# Fitting a minibinder to bacterial 5-hydroxyisourate hydrolase

Let's begin with the surface our binder covers: a patch of strands and adjoining loops on bacterial 5-hydroxyisourate hydrolase, where leucines and aromatic rings lie among polar side chains. The binder is a helical protein of 66 residues. Every structure and every effect on binding here is computed rather than measured.

Here is the target: MSAGISVGAGLSTHVLDTARGRPAAGISIQLHAVEEGGQRRLLNTAMTNQDGRTDAPLIERGTLTIGTYELTFHVAAYFEGLAGVSQPPFLDVVALRFTVADTAAHYHVPLLVSPWSYSTYRGS

And here is our starting binder: SVEEGLDEDQLRKVRVLLELFKDEKQMERFFSQKEAKEALERYKEEGDDESFQALIRIMVRWLAAQ

A model of the two together, with the target as the first chain:
């Protein structure tokens, strides 16, 4: 059996809760295309599953186009009620704007997040 | 081994970071780096968020360069 995830995904993510040491299940995600002029067009919405992933790719392979995109992660709602988190929380929404330049590539954009910090990178 | 010497909370936190590696070979390459070993050892010794975040920063920077 081949590694079907690479074949089926043009854009994927993986969200890790670094405050509690677990995959971040139940984070609401939006994906927009960013048009010239800065207007955003909604492409997809998803909720992370128990593994901190989405059940389907955010963009399927073969439909990835060159352009600017923005992933929006609703982290404040996810961390609601966690001890030590201020009100209002420091992080509300994490927005990751990035560019796709290679439509044949797989873009994996994980988010490592706590109430006070986050990290991302382009994975493979 | 990466997990040796970690208490229950540290083990849970480190294990979630290990999910970022594509495979065990990539994980082994990262932890063969001196900076990675030192960051992991500091986290094992101190167990606080500052040492954990330092390990994360080193790992993320390395992964992005692969």
């Amino acid at each position: 059996m081949s590694a079907g995830i690479s074949v089926g995904a043009g854009l994927s993510t993986h969200v890790l809760d670094t405050a509690r040491g677990r995959p971040a299940a139940g984070i609401s995600i939006q994906l927009h295309a960013v048009e010239e002029g800065g207007q955003r067009r909604l492409l997809n919405t998803a909720m992370t599953n128990q593994d901190g992933r989405t059940d389907a790719p955010l963009i399927e392979r073969g439909t990835l186009t060159i352009g600017t995109y923005e992933l929006t992660f609703h982290v404040a709602a996810y961390f609601e009620g966690l001890a030590g988190v201020s009100q209002p929380p420091f992080l509300d929404v994490v927005a990751l704007r990035f560019t796709v330049a290679d439509t044949a590539a797989h873009y994996h954009v994980p988010l490592l997040v706590s109430p006070w910090s986050y990290s991302t990178y382009r994975g493979s | 081994s990466v997990e040796e010497g970690l208490d229950e909370d540290q083990l849970r936190k480190v294990r979630v970071l290990l999910e970022l590696f594509k495979d065990e070979k990539q994980m082994e390459r990262f932890f063969s780096q001196k900076e990675a070993k030192e960051a992991l050892e500091r986290y094992k010794e101190e167990g606080d968020d500052e040492s954990f975040q330092a390990l994360i920063r080193i790992m993320v920077r390395w992964l992005a360069a692969q």

Two binder helices make most of the contacts. From helix 1, Val16 and Leu20 meet the target around its Leu16. From helix 4, Phe52 and Ile56 rest on target Thr18, while Val60, Leu63 and Ala64 gather around target Tyr121. We compare each mutant with the parent, meaning the best design so far.

## p.Asp49Glu

We start by lengthening Asp49, a helix 4 residue with no lasting target contact. If this mutation is made, binding is predicted to suffer. The mutant cannot be placed reliably on the target, and the contacts don't tell us why. We keep the parent.

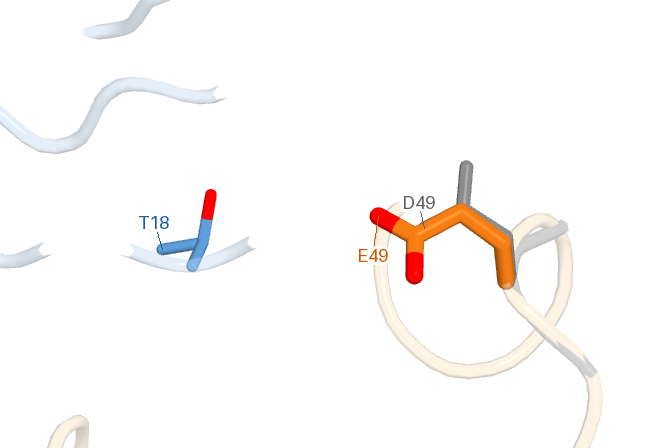
Here p.Asp49Glu is overlaid on the parent's pose near target Thr18, with the old side chain gray, the new one orange and the target's residues blue. In every panel, a dashed line is a polar contact in that particular model; the discussion ignores those that don't recur across predictions.

## p.Arg12Trp/p.Leu20Lys

In helix 1, Arg12 hydrogen-bonds to the backbone of target Arg20 and touches Gly21, while binder Leu20 lies against target Leu16, Leu112 and Tyr121. Our model estimates that the pair greatly diminishes binding. No dependable arrangement emerges. Burying lysine's charge among leucines could be costly, but so could losing the arginine.

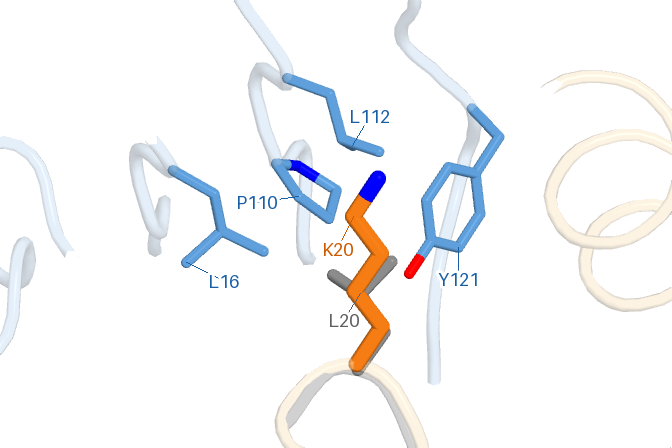
We see p.Leu20Lys on the parent's pose, beside target Leu16, Leu112 and Tyr121.

## p.Lys13Arg

Lys13, also in helix 1, only grazes target Thr18, Ala19 and Gly21. Arginine in this part of the binder is predicted to favor binding. It hydrogen-bonds to the Thr18 backbone, probably helped by its longer reach and additional donors. Binder Arg12 loses its hydrogen bond, and Val16 and Leu20 lose some packing, yet this mutant becomes our parent.

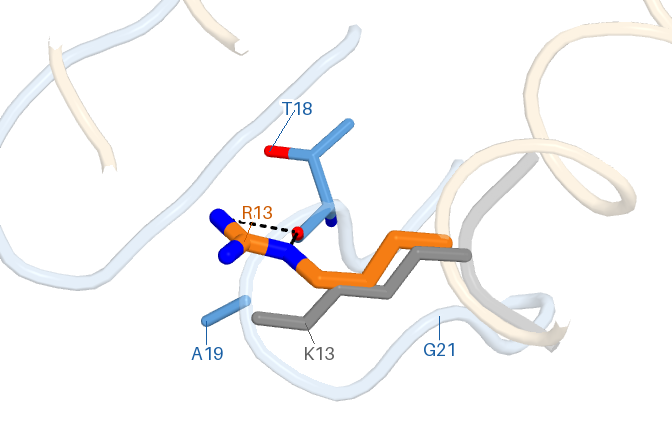
This is p.Lys13Arg beside target Thr18, Ala19 and Gly21.

## p.Val60Leu

On helix 4, Val60 leans against target Tyr121. In the event of a change to leucine, predicted affinity decreases. Leucine adds contacts with target Leu112 and Ser119, but binder Ile56 leaves target Thr18. Perhaps the extra bulk nudges the helix out of place.

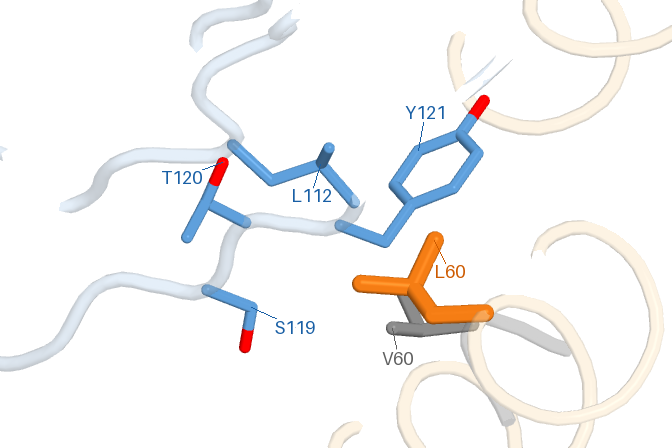
Target Leu112, Ser119 and Tyr121 surround p.Val60Leu.

## p.Val16Trp

Binder Val16 nestles against target Leu16, Gly21 and Arg22. As long as tryptophan replaces it, the binder is expected to fall far short of the parent. The model finds no convincing fit, suggesting that the large indole ring overfills this spot.

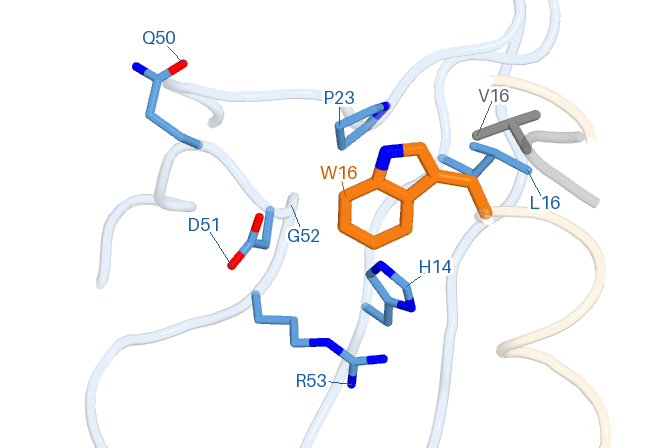
Here is p.Val16Trp with target His14, Leu16 and Pro23.

## p.Leu20Phe/p.Val60Tyr

Now both helices receive an aromatic ring. Binder Leu20 touches target Leu16 and Leu112, and binder Val60 touches target Tyr121. If both are mutated, modelled binding is severely compromised. The binder's position becomes uncertain, and either ring might be crowding the interface.

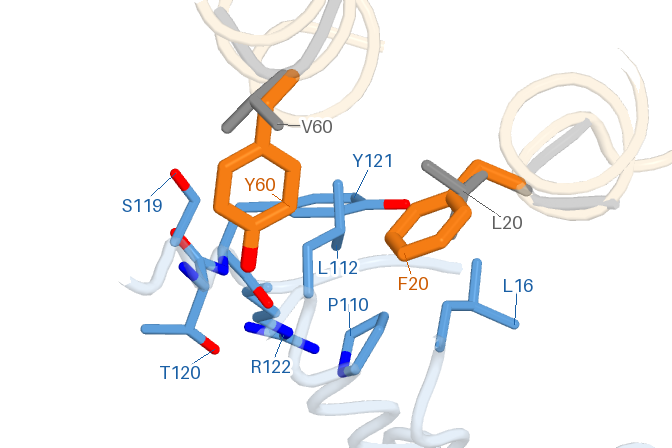
The parent's pose carries p.Leu20Phe/p.Val60Tyr near target Leu16, Leu112 and Tyr121.

## p.Ile56Thr

Ile56 on helix 4 rests against target Thr18. Our model estimates that threonine here diminishes binding. The smaller side chain only brushes target Leu112 and Ser119, so it may be too short to engage them. Binder Val16 picks up target Thr18, apparently without compensating.

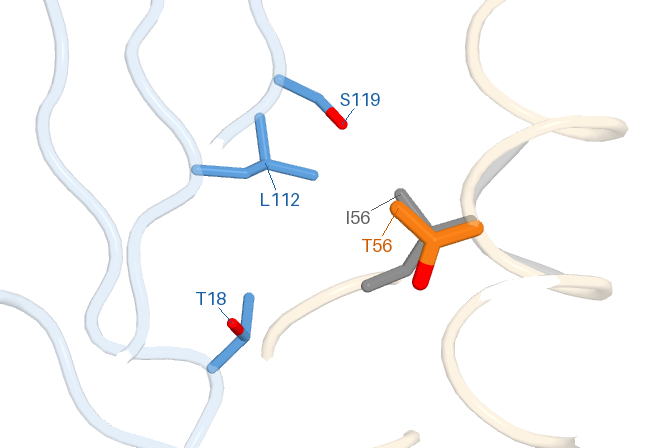
We see p.Ile56Thr among target Thr18, Leu112 and Ser119.

## p.Arg13Leu/p.Lys37Arg

Binder Arg13 bonds to the backbone of target Thr18, whereas Lys37, on helix 3, has no regular target partner. Together, these mutations strongly disfavor binding in the model, which settles on no clear complex. Leucine's side chain cannot donate that hydrogen bond, a plausible cause, although neither mutation is tested alone.

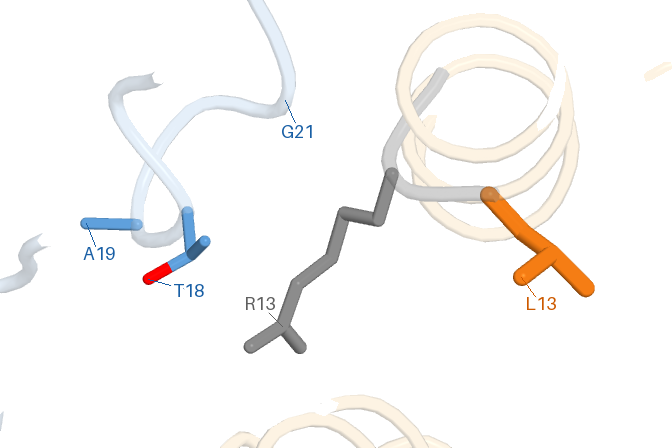
This view shows p.Arg13Leu with target Thr18, Ala19 and Gly21.

## p.Gln53Ser/p.Val60Tyr

Along helix 4, Gln53 skims target Ser117 and Val60 meets target Tyr121. With this pair, affinity is expected to drop sharply. The binder has no reliable placement. Both mutants carrying Tyr60 fare badly, which hints at crowding, but each includes another mutation.

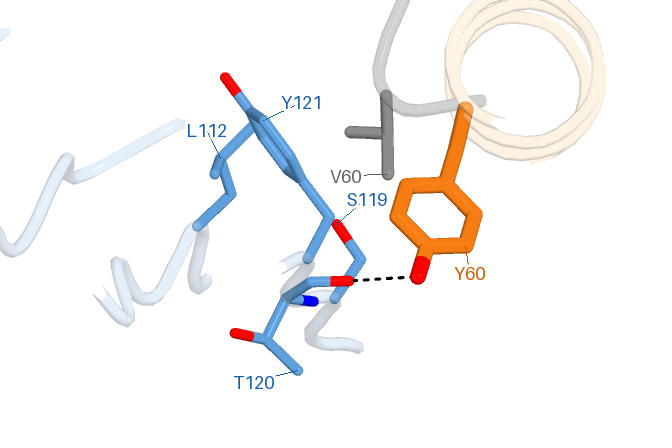
Here p.Val60Tyr appears with target Leu112, Ser119 and Tyr121.

## p.Glu19Met

Glu19 on helix 1 makes only glancing contact with target His14, Leu16 and Pro23. As long as methionine takes its place, the binder is predicted to outbind the parent by a wide margin. Met19 settles against target His14 and Pro23. A flexible, nonpolar chain likely suits those rings better than a carboxylate, which prefers water. We carry it forward alongside Arg13.

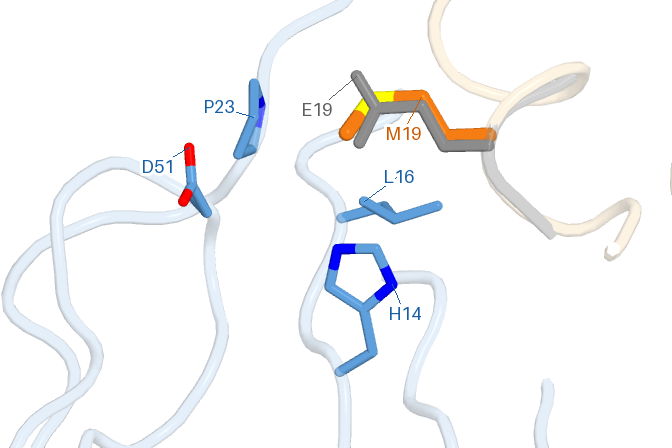
Target His14, Leu16 and Pro23 frame p.Glu19Met.

## p.Arg13Asp

We return to binder Arg13 and its bond to target Thr18. If aspartate goes here, predicted binding is badly compromised. Asp13 merely grazes target Gly21, and binder Phe52 and Ile56 both leave target Thr18, although binder Arg12 and Met19 gain contacts. The missing hydrogen-bond donor probably loosens the grip on this loop.

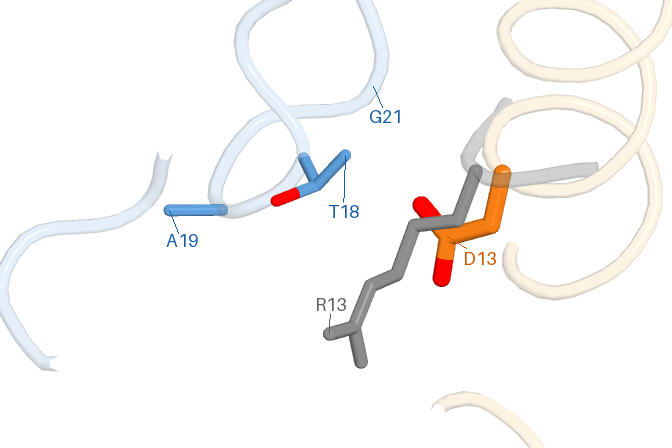
We see p.Arg13Asp beside target Thr18, Ala19 and Gly21.

## p.Leu63Gln

Near the end of helix 4, Leu63 lies on target Tyr121. Our model estimates that glutamine greatly weakens binding. It still touches the tyrosine, but binder Ala64 no longer does. A polar amide is presumably a poorer cover for that ring.

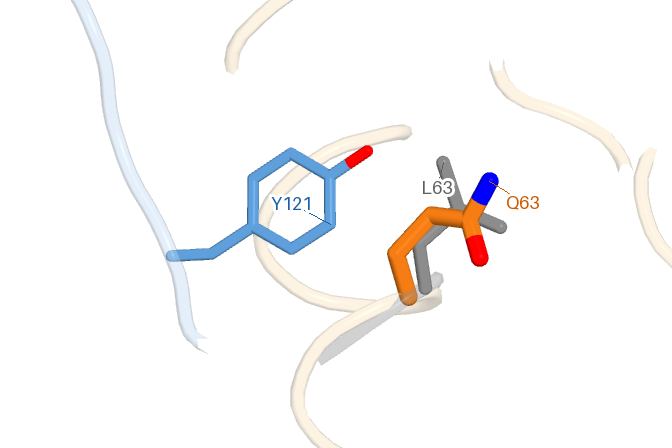
This is p.Leu63Gln next to target Tyr121.

## p.Asp49Glu/p.Ile56Gln

Both sites are on helix 4, where Asp49 has no stable target contact and Ile56 touches target Thr18. In this region of the binder, the pair is predicted to favor binding. Glu49 lies against target Trp116 and hydrogen-bonds to it, while Gln56 meets target Leu112 and hydrogen-bonds to Ser119.

Glutamine may reach a partner that threonine could not. Remember, though, that p.Asp49Glu alone was unfavorable in an earlier parent, and Gln56 is never tested alone. The credit goes to the pair, and both enter the new parent.

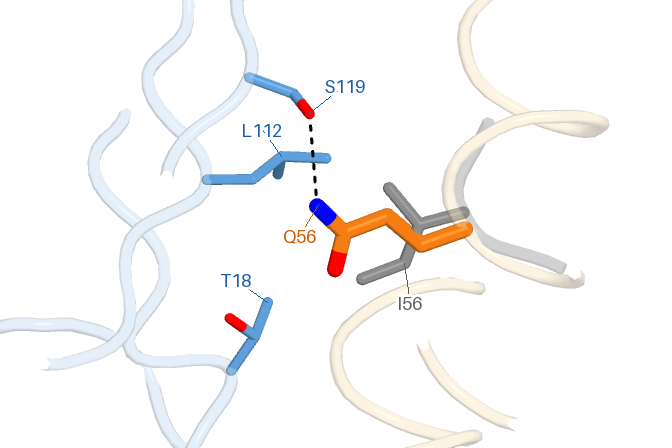
Here is p.Ile56Gln among target Thr18, Leu112 and Ser119.

## p.Val16Leu/p.Gln53Asp

Binder Val16 now contacts target Leu16, Thr18, Gly21 and Arg22, while binder Gln53 brushes target Trp116 and Ser117. In the event of both mutations, computed affinity falls steeply. The leucine adds target Pro23, but Asp53 finds no steady partner, binder Glu49 loses target Trp116, and binder Phe52 loses target Thr18. Leucine may shift the binder, or Asp53 may repel nearby Glu49.

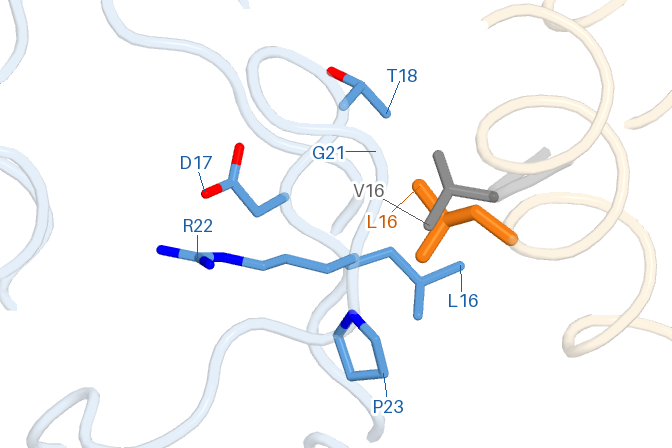
We see p.Val16Leu against target Leu16, Thr18, Gly21, Arg22 and Pro23.

## p.Arg13Lys/p.Val16Ile

These mutations alter helix 1, where Arg13 bonds to target Thr18 and Val16 sits against that same loop and its flanking strands. As long as both are included, the binder is expected to trail far behind the parent. Lys13 scarcely reaches the loop, and Ile16 trades target Thr18 for Pro23, though binder Arg12 regains its hydrogen bond. Weakened contact with Thr18, from either position, is a likely explanation.

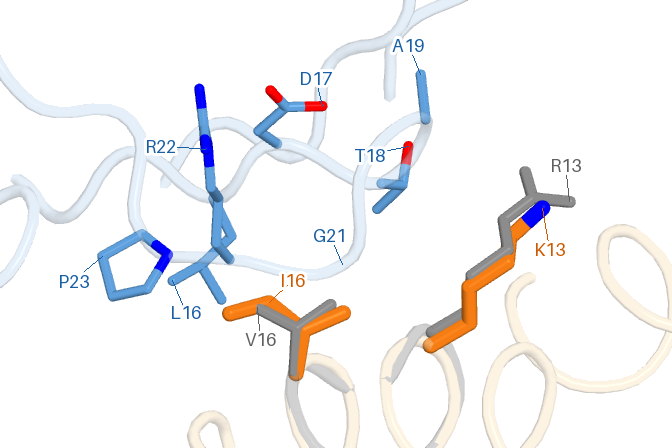
This view shows p.Arg13Lys/p.Val16Ile along the target from Leu16 to Pro23.

## p.Leu20Trp

Binder Leu20 rests on target Leu16 and Leu112. If it becomes tryptophan, binding is predicted to be much poorer. No trustworthy complex emerges, perhaps because the ring cannot fit against those leucines. The parent stays.

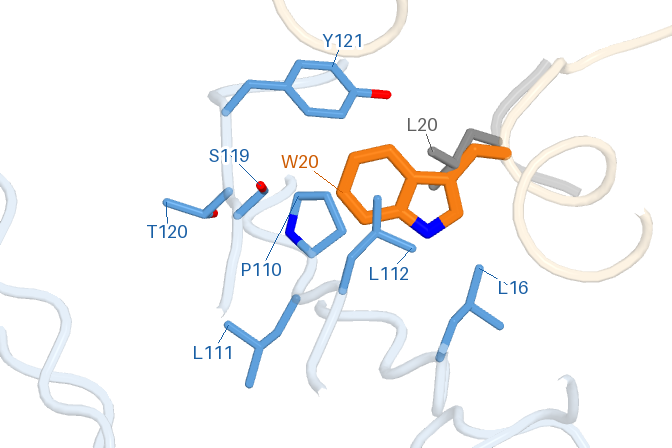
Target Leu16, Leu112 and Tyr121 surround p.Leu20Trp.

## p.Lys13Arg/p.Glu19Met/p.Asp49Glu/p.Ile56Gln

That leaves us with our best design: SVEEGLDEDQLRRVRVLLMLFKDEKQMERFFSQKEAKEALERYKEEGDEESFQALQRIMVRWLAAQ

Its interface is modelled with confidence, and its predicted binding is far better than the starting binder's.

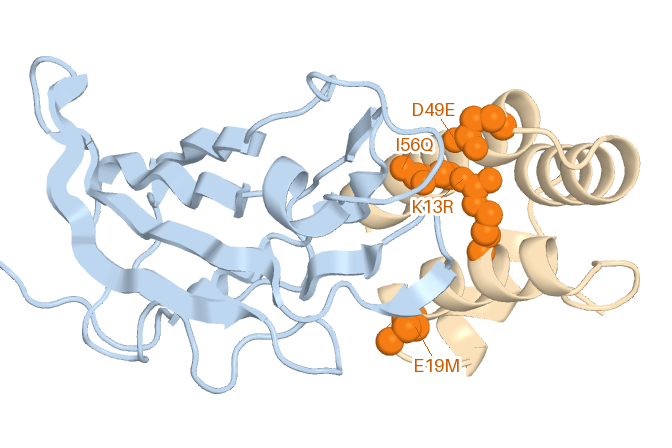
The whole complex shows the target in pale blue, the binder in pale orange and the mutated side chains as orange spheres.

So what does this target want? On binder helix 1, the predictions favor arginine at 13 to bond with the target's Thr18 backbone, methionine at 19 to cover target His14 and Pro23, and the modest aliphatic side chains of Val16 and Leu20. On helix 4, they favor Glu49 and Gln56 together, reaching target Trp116 and Ser119. Binder Phe52 stays on target Thr18, while nonpolar Val60, Leu63 and Ala64 cover target Tyr121, though positions 52 and 64 are never varied.

The predictions argue against extra bulk at binder positions 16, 20 and 60, a short polar residue at 56, an amide at 63, and giving up Arg13. When a side chain gains contacts, check what its neighbors lose, especially around target Thr18.